# Varying a nanobody against a Nocardia STAS domain

The surface this nanobody covers, on a STAS domain-containing protein from Nocardia, spans two helical stretches and the loops and strands beside them. It mixes aromatic and aliphatic side chains with charged groups and exposed backbone.

Target sequence: MSATAALHHADELRRHEERTSHSSRMWSAYSNERANYVIARVEGELDAALDGDFKTLLARCRSGGCPVVILDLRATTFMGIRAAAALAAAKTRAWHEGTELRVVSGRKEVERVLEVAGVRPLFRYYPTMRAALQD

Starting nanobody: EVQLVESGGGLVQPGRSLTLSCAASGFTVSSYNMGWYRQAPGKQRELVAAILLQWTHYADSVKGRFTISRDNAKNSIYLQMNSLRPEDTALYYCAAGKSSPRELYWGQGTQVTVSS

Predicted complex (target, then binder):
Amino acid sequence: MSATAALHHADELRRHEERTSHSSRMWSAYSNERANYVIARVEGELDAALDGDFKTLLARCRSGGCPVVILDLRATTFMGIRAAAALAAAKTRAWHEGTELRVVSGRKEVERVLEVAGVRPLFRYYPTMRAALQD
Amino acid sequence: EVQLVESGGGLVQPGRSLTLSCAASGFTVSSYNMGWYRQAPGKQRELVAAILLQWTHYADSVKGRFTISRDNAKNSIYLQMNSLRPEDTALYYCAAGKSSPRELYWGQGTQVTVSS
């Protein structure tokens, strides 16, 4: 299984590989050398089978103590409504814990689910990783 | 000037209900990440419930018993606390958070005591 195409230069990150056999779901987390932010990249499909794993990813990113967590959805090909709801709940909670959760905008299909689920207004528009990091 | 004023605390028996209120001034509650926190003696302050737009979050210990709500016309949030238990005894704080820049504002707190 080609799982970790998104894995990059991170001294402190732990790699995550997806266990699906028919499609790749990959997420990885990366922090900079100063631990100012964590980037979690999600590739593939966030369907109902992965709801628990996605909630766990969000919780793990929050618990790292970084002031900013960036969820990169540019390679996400599908997002279920429950995953969108989990993202909204994570945003609401993370702020109270001192963590700002940002989302780099994904494909039209994913953005549409965020709009339909009422999640889109919770997040500023970030079309690129650079924009999300510079904010 | 941002102000948050809690009310509605008191002494109640286990199994009973209370509603806490938090009236806000100096900002619009609908645009802030609003929350209820509590602090029991000797414990750290903990998030109980939060609301942002239509989305809510609850601590596991209160799910199914507590409900956060917002009334935009009164610029207020509420915490409906049902099936109260002695472990819910705490000083309850209203909090308001602006996302950018990150700023968190606190009320003075209202005491809830659940005891026979």

All structures and effects on binding here come from computational prediction, not measurement. Each candidate adds substitutions to the running best, initially the starting nanobody, and they carry forward only if it ranks better. Residues are numbered sequentially along each chain, not by an antibody scheme.

## Candidate 1: Gly35Ala, Ala50Phe and Ser100Tyr

Binder Gly35 in CDR1 and Ala50 in CDR2 both graze target His96, and Ala50 also brushes Thr92. Ser100 in CDR3 has no consistent partner.

The candidate ranks worse, with no reliable pose to inspect. Larger side chains at 35 and 50 may crowd the target helix, but the three effects cannot be separated.

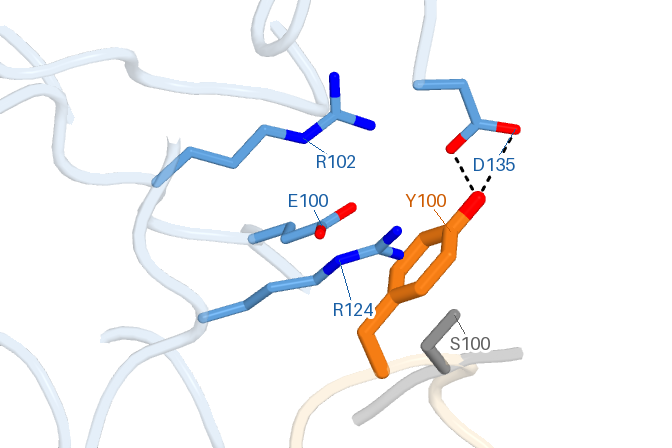
Ser100Tyr with target Glu100, Arg102, Arg124 and Asp135, showing the old side chain in gray, the new in orange and target residues in blue. The close-ups each come from a single predicted structure, whose polar contacts are dashed; the text counts only contacts that most of the models share.

## Candidate 2: Asn33Gln and Met34Phe

In CDR1, Asn33 hydrogen-bonds to target His96 and the Thr92 backbone while resting against Trp95 and His96. Its neighbor Met34 only skims His96.

The pair brings a predicted loss and leaves the binder's placement uncertain. Glutamine's extra carbon could move the amide out of hydrogen-bonding position, or phenylalanine could disturb the loop.

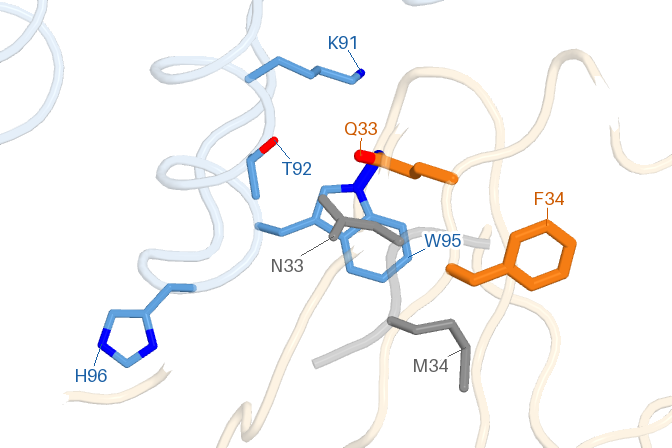
Asn33Gln and Met34Phe with target Thr92, Trp95 and His96.

## Candidate 3: Leu52Ile, Gln54Tyr and Ser100Asp

In CDR2, Leu52 lies against target Thr92 and Leu122, and Gln54 hydrogen-bonds to the Ala117 backbone. Binder Ser100 makes no lasting contact.

This combination ranks worse. It alters branching, bulk and charge together, and without a dependable pose the contacts cannot say which matters.

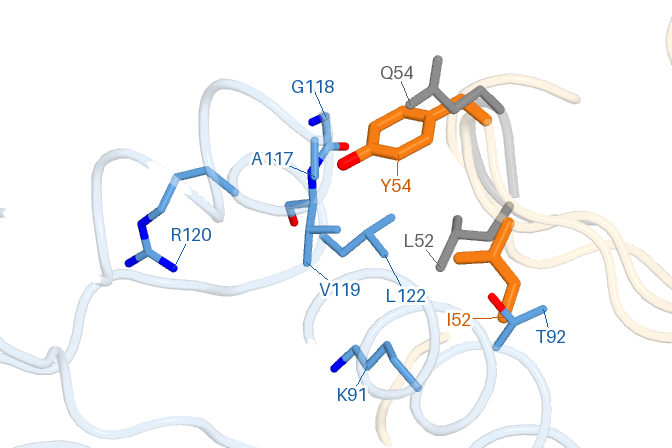
Leu52Ile and Gln54Tyr, overlaid on the earlier pose, with target Thr92, Ala117 and Leu122.

## Candidate 4: Asn33His, Trp55Gly and Glu103Gln

Trp55 in CDR2 covers target Ala88, Gly118, Val119 and Leu122 and hydrogen-bonds to the Gly118 backbone. Binder Asn33 bonds to Thr92 and His96, while Glu103 in CDR3 grazes Trp95.

A predicted loss follows, with no convincing arrangement of the complex. Glycine leaves no side chain to cover the hydrophobic patch, a plausible cost, though the other substitutions may contribute.

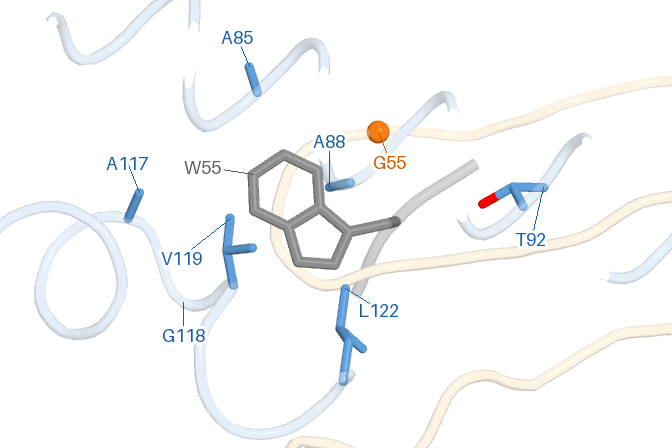
Trp55Gly with target Ala88, Gly118, Val119 and Leu122.

## Candidate 5: Leu52Gly and Arg102Gln

Binder Leu52 touches target Thr92 and Leu122. The binder's Arg102, in CDR3, leans on target Trp95 and Gly98 and hydrogen-bonds to the Trp95 backbone.

The candidate ranks worse and has no trustworthy pose. Shortening both side chains probably removes support from two loops at once.

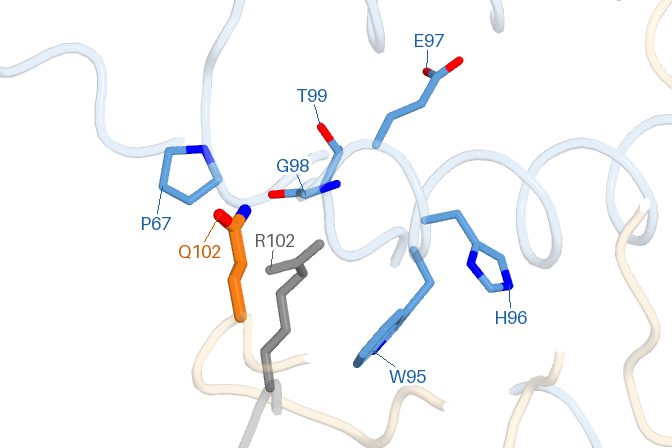
Arg102Gln, overlaid on the earlier pose, with target Pro67, Trp95 and Gly98.

## Candidate 6: Trp55Phe, Lys98Arg and Ser99Gly

Binder Trp55 occupies the hydrophobic patch. In CDR3, the Lys98 backbone hydrogen-bonds to target Trp95, and Ser99 brushes target Trp95 and Glu100.

The ranking is essentially unchanged, so the running best stays. Phe55 covers the same residues without the Gly118 hydrogen bond, and the backbone bond to Trp95 passes from position 98 to Gly99. Aromatic coverage may matter more at 55 than tryptophan's hydrogen bond.

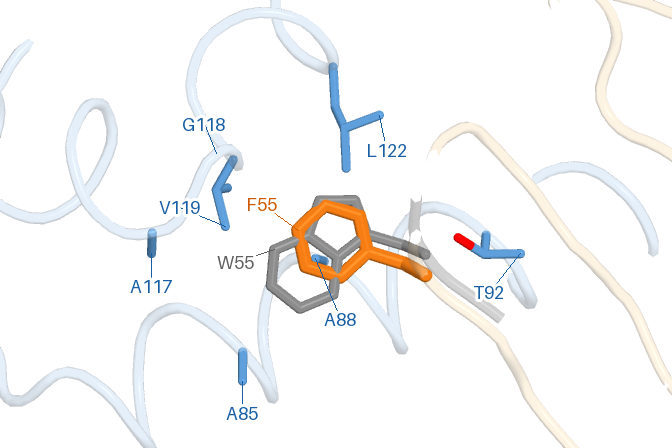
Trp55Phe with target Ala88, Gly118, Val119 and Leu122.

## Candidate 7: Ile51Leu

Ile51 in CDR2 makes only glancing contact with target Thr92.

This single substitution ranks better and becomes the running best. Leu51 has no consistent target contact, but binder Leu52 now reaches target Lys91, and binder His57 gains packing and a hydrogen bond with His96. The benefit seems indirect, perhaps from a change in how CDR2 sits.

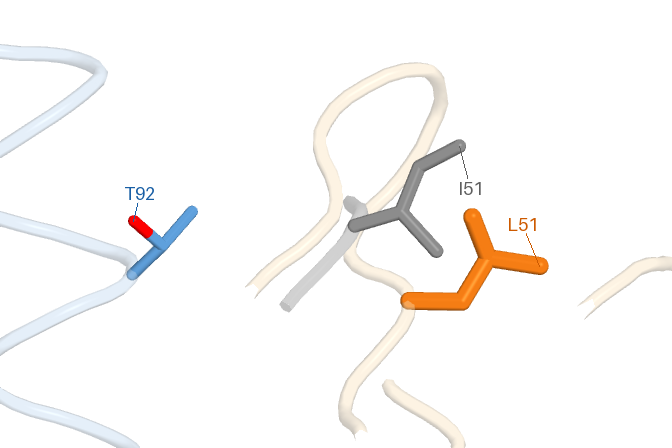
Ile51Leu with target Thr92.

## Candidate 8: Gln54Arg and His57Ser

In the running best, binder Gln54 has no stable partner. His57, also in CDR2, presses against target Thr92, Arg93 and His96, hydrogen-bonding to the last.

The result is a predicted gain, and both substitutions carry forward. Arg54 bonds to the target's Ala117 backbone, while Ser57 keeps the His96 bond with less bulk. Framework Leu47 gains contact with Trp95, though binder Arg102 loses a bond to the target's Gly65 backbone. Longer reach at 54, a smaller residue at 57, or both could be responsible.

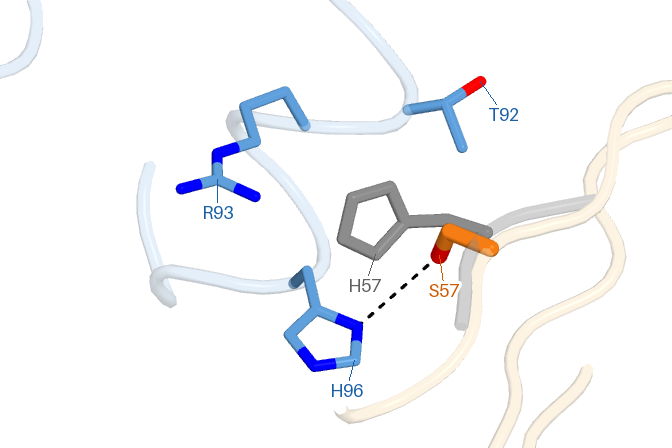
His57Ser with target Thr92, Arg93 and His96.

## Candidate 9: Asn33Asp, Leu52Tyr and Trp55Phe

Binder Asn33 now simply rests on target Trp95, Leu52 meets Lys91, Thr92 and Trp95, and Trp55 still covers its patch.

The predicted loss is large, and no credible pose emerges. Since Phe55 is tolerated in candidate 6, suspicion falls more on the charge at 33 or the bulky ring at 52.

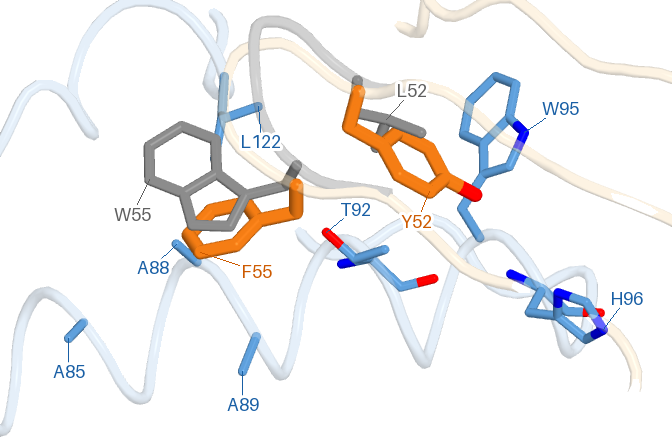
Trp55Phe and Leu52Tyr, overlaid on the earlier pose, with target Ala88, Thr92, Trp95 and Leu122.

## Candidate 10: Leu53Pro, Trp55Phe and Ser99Asn

Leu53 in CDR2 nestles against target Pro121 and Leu122, beside the patch under binder Trp55. Binder Ser99 lightly touches target Lys91, Trp95 and Glu100.

This set ranks far worse and cannot be placed reliably. Proline restricts the backbone and might distort CDR2, although its effect is not isolated.

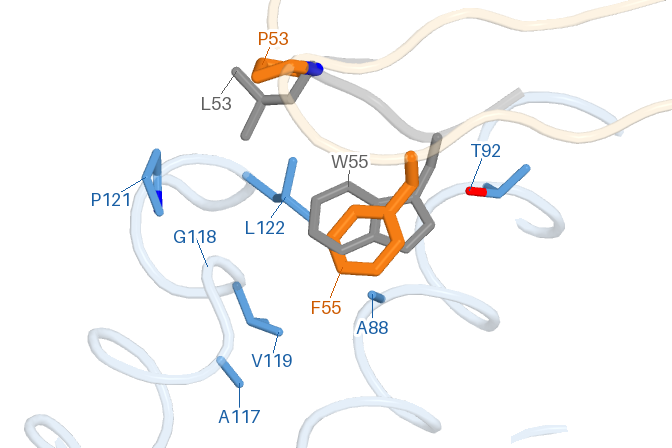
Trp55Phe and Leu53Pro with target Ala88, Val119, Pro121 and Leu122.

## Candidate 11: Ser57Thr and Ser100Arg

Binder Ser57 hydrogen-bonds to target His96, and Ser100 skims target Trp95 and Glu100.

Together the substitutions cause a large predicted loss. In a shifted pose, Thr57 contacts target Arg93 in place of His96, and binder Leu47 and Leu52 leave Trp95. Arg100 forms salt bridges with target Glu100 and Asp135 but also approaches the target's positive Arg102 and Arg124. Repulsion and lost contacts may outweigh the new bridges.

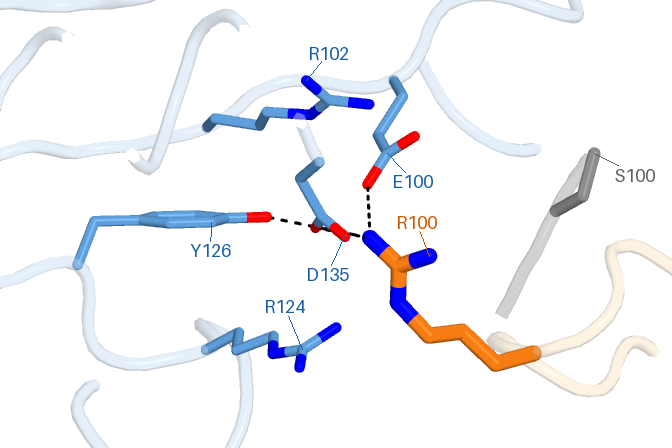
Ser100Arg, with the old binder overlaid on the new pose, among target Glu100, Arg102, Arg124 and Asp135.

## Candidate 12: Leu52Val, Trp55Met and Pro101Met

Pro101 in CDR3 fits against target Trp95, Gly98, Thr99 and Glu100. Binder Leu52 sits on the helix around Thr92, and Trp55 on the hydrophobic patch.

The candidate ranks far worse, its pose unresolved. All three replacements are nonpolar, which suggests that hydrophobicity cannot stand in for shape or loop rigidity.

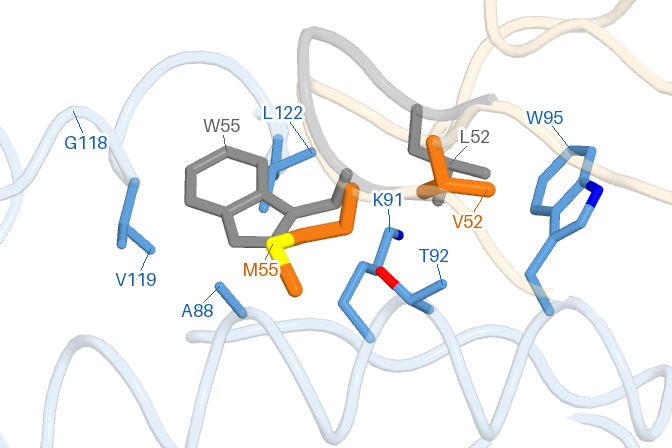
Trp55Met and Leu52Val, overlaid on the earlier pose, with target Ala88, Lys91, Trp95 and Leu122.

## Candidate 13: Leu52Asp and Ser99Gly

Binder Leu52 contacts target Lys91, Thr92 and Trp95, while Ser99 only brushes the surface.

The outcome is a large predicted loss. The pose moves, and Asp52 lies against Thr92 and Leu122 without a salt bridge. Gly99 gains a backbone bond to Trp95, but binder Leu47 loses Trp95, Ser57 its His96 bond and Pro101 its contact with target Thr99. Gly99 is tolerated in candidate 6, so an unpaired charge beside a nonpolar surface is the likelier cause.

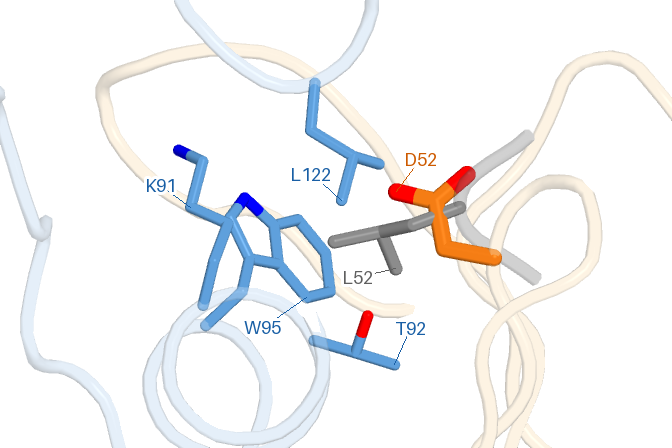
Leu52Asp with target Lys91, Thr92, Trp95 and Leu122.

## Candidate 14: Asn33Phe, Leu52Glu and Ser99His

All three binder positions border target Trp95: Asn33 rests on it, Leu52 contacts it along with Lys91 and Thr92, and Ser99 grazes it.

The trio ranks better and becomes the running best. Phe33 lies against Trp95, and His99 reaches target Phe123 and Arg124. Glu52 forms a salt bridge with Lys91, hydrogen-bonds to Trp95 and touches both Trp95 and Leu122. One carbon longer than aspartate, glutamate may be better able to pair its charge, though this candidate alone cannot apportion credit.

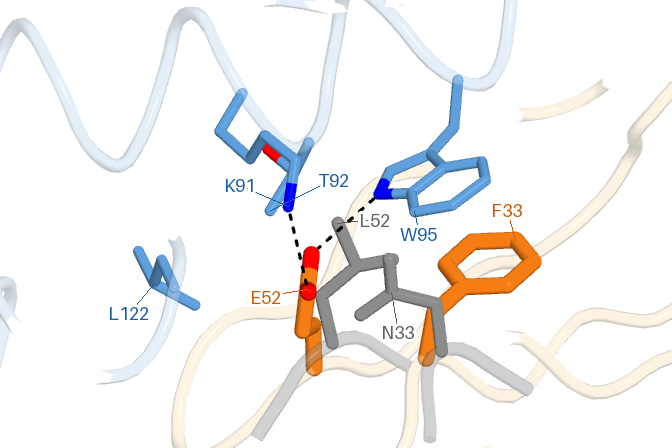
Leu52Glu and Asn33Phe with target Lys91, Thr92, Trp95 and Leu122.

## Candidate 15: Phe33Asn

Binder Phe33, which sits against target Trp95, returns to asparagine.

The reversal ranks far worse. The pose shifts, with Asn33 bonding to target His96 and the Thr92 backbone, and framework Tyr37 also engaging His96. Meanwhile, Glu52 loses its Trp95 bond, and Leu47 loses its Trp95 contact and backbone bond to His96. The phenyl ring appears to support an orientation that suits these other binder residues.

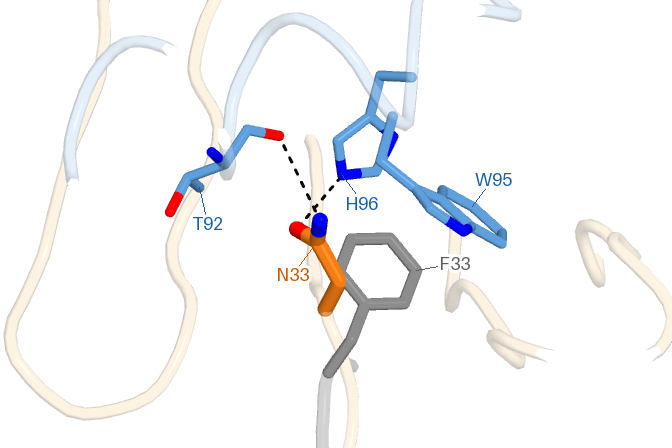
Phe33Asn with target Thr92, Trp95 and His96.

## Candidate 16: Ser57Asn

Binder Ser57 contributes a hydrogen bond to target His96.

Asparagine brings a predicted loss. It retains that bond and adds packing against Thr92 and His96, yet binder His99 loses target Phe123. A larger residue here may nudge the binder enough to loosen CDR3.

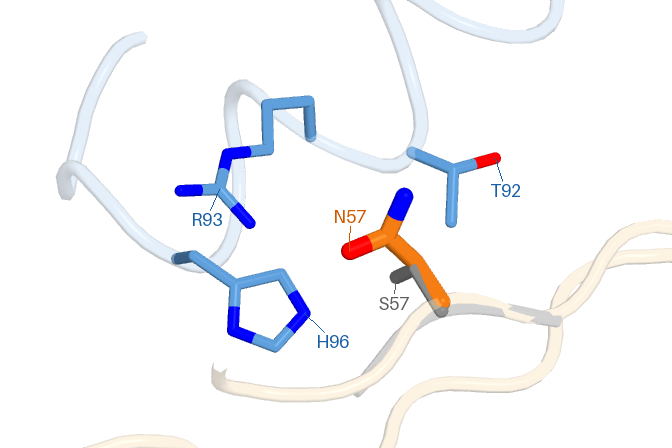
Ser57Asn with target Thr92, Arg93 and His96.

## Candidate 17: Glu52Phe

Binder Glu52 pairs with target Lys91, bonds to Trp95 and lies against Trp95 and Leu122.

Replacing it ranks far worse. Phe52 keeps only Leu122, while binder Leu47 loses its His96 bond and His99 its Phe123 contact. New packing by Trp55 on target Ala85 and Ser57 on Thr92 does not compensate, suggesting that glutamate's polar interactions matter more than added hydrophobic bulk.

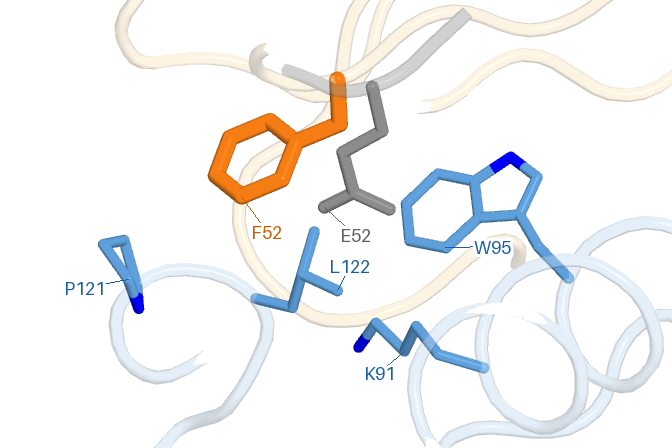
Glu52Phe with target Lys91, Trp95, Pro121 and Leu122.

## Candidate 18: Trp55Phe and Ser57Tyr

Binder Trp55 covers the hydrophobic patch, and Ser57 bonds to target His96.

This pair ranks worse. Phe55 preserves the patch contacts, whereas Tyr57 rests on Thr92 and His96 without the hydrogen bond, and binder His99 again loses Phe123. The resemblance to candidate 16 points toward bulk at 57, without clearing Phe55.

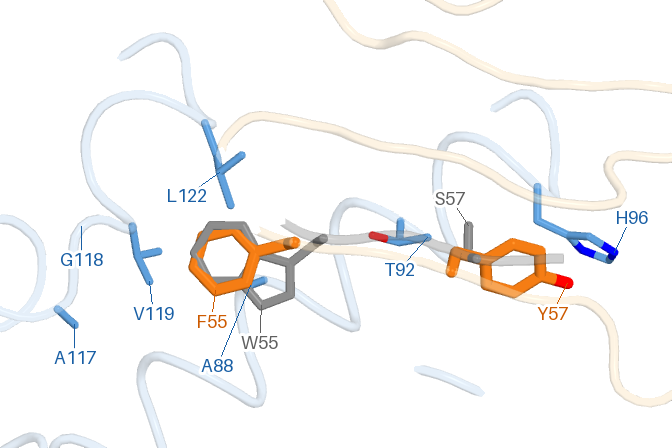
Trp55Phe and Ser57Tyr with target Ala88, Thr92, His96 and Leu122.

## The overall best and what this target favors

Candidate 14 is the overall best, carrying Asn33Phe, Ile51Leu, Leu52Glu, Gln54Arg, His57Ser and Ser99His. It ranks far better than the start, and its interface is predicted with moderate confidence.

Final nanobody: EVQLVESGGGLVQPGRSLTLSCAASGFTVSSYFMGWYRQAPGKQRELVAALELRWTSYADSVKGRFTISRDNAKNSIYLQMNSLRPEDTALYYCAAGKHSPRELYWGQGTQVTVSS

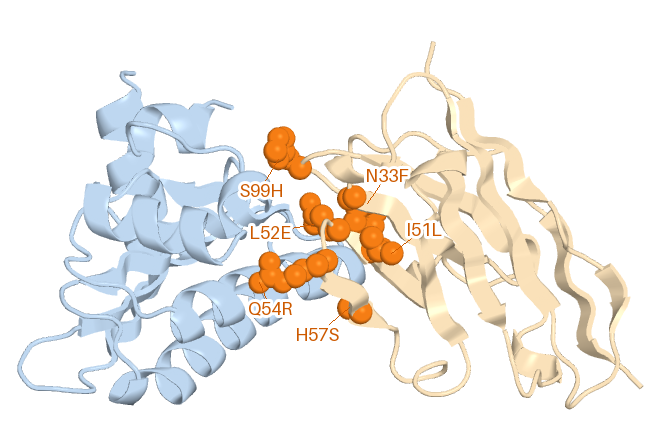
The whole final complex, with the target pale blue, the binder pale orange and side chains that differ from the start as orange spheres.

The predictions favor surrounding target Trp95, here with binder Phe33, Leu47, Glu52, Pro101 and Leu104. Single substitutions give the clearest preferences: phenylalanine over asparagine at 33, a glutamate at 52 that reaches target Lys91, a small serine at 57 bonding to His96, and leucine at 51, apparently as indirect support.

The favored design also covers the patch around target Leu122 with nonpolar Leu53 and an aromatic ring at 55. Binder Arg54 reaches the Ala117 backbone and His99 meets Phe123 and Arg124, though neither is tested alone.

The predictions disfavor a bulky ring at 52 and larger residues at 57. Less directly, combined substitutions argue against shortening 52, placing proline at 53, removing the ring at 55, enlarging 35 and 50, or putting arginine at 100 beside the target's arginines. Added contacts tend not to improve predicted binding when they come at the expense of the arrangement around Trp95.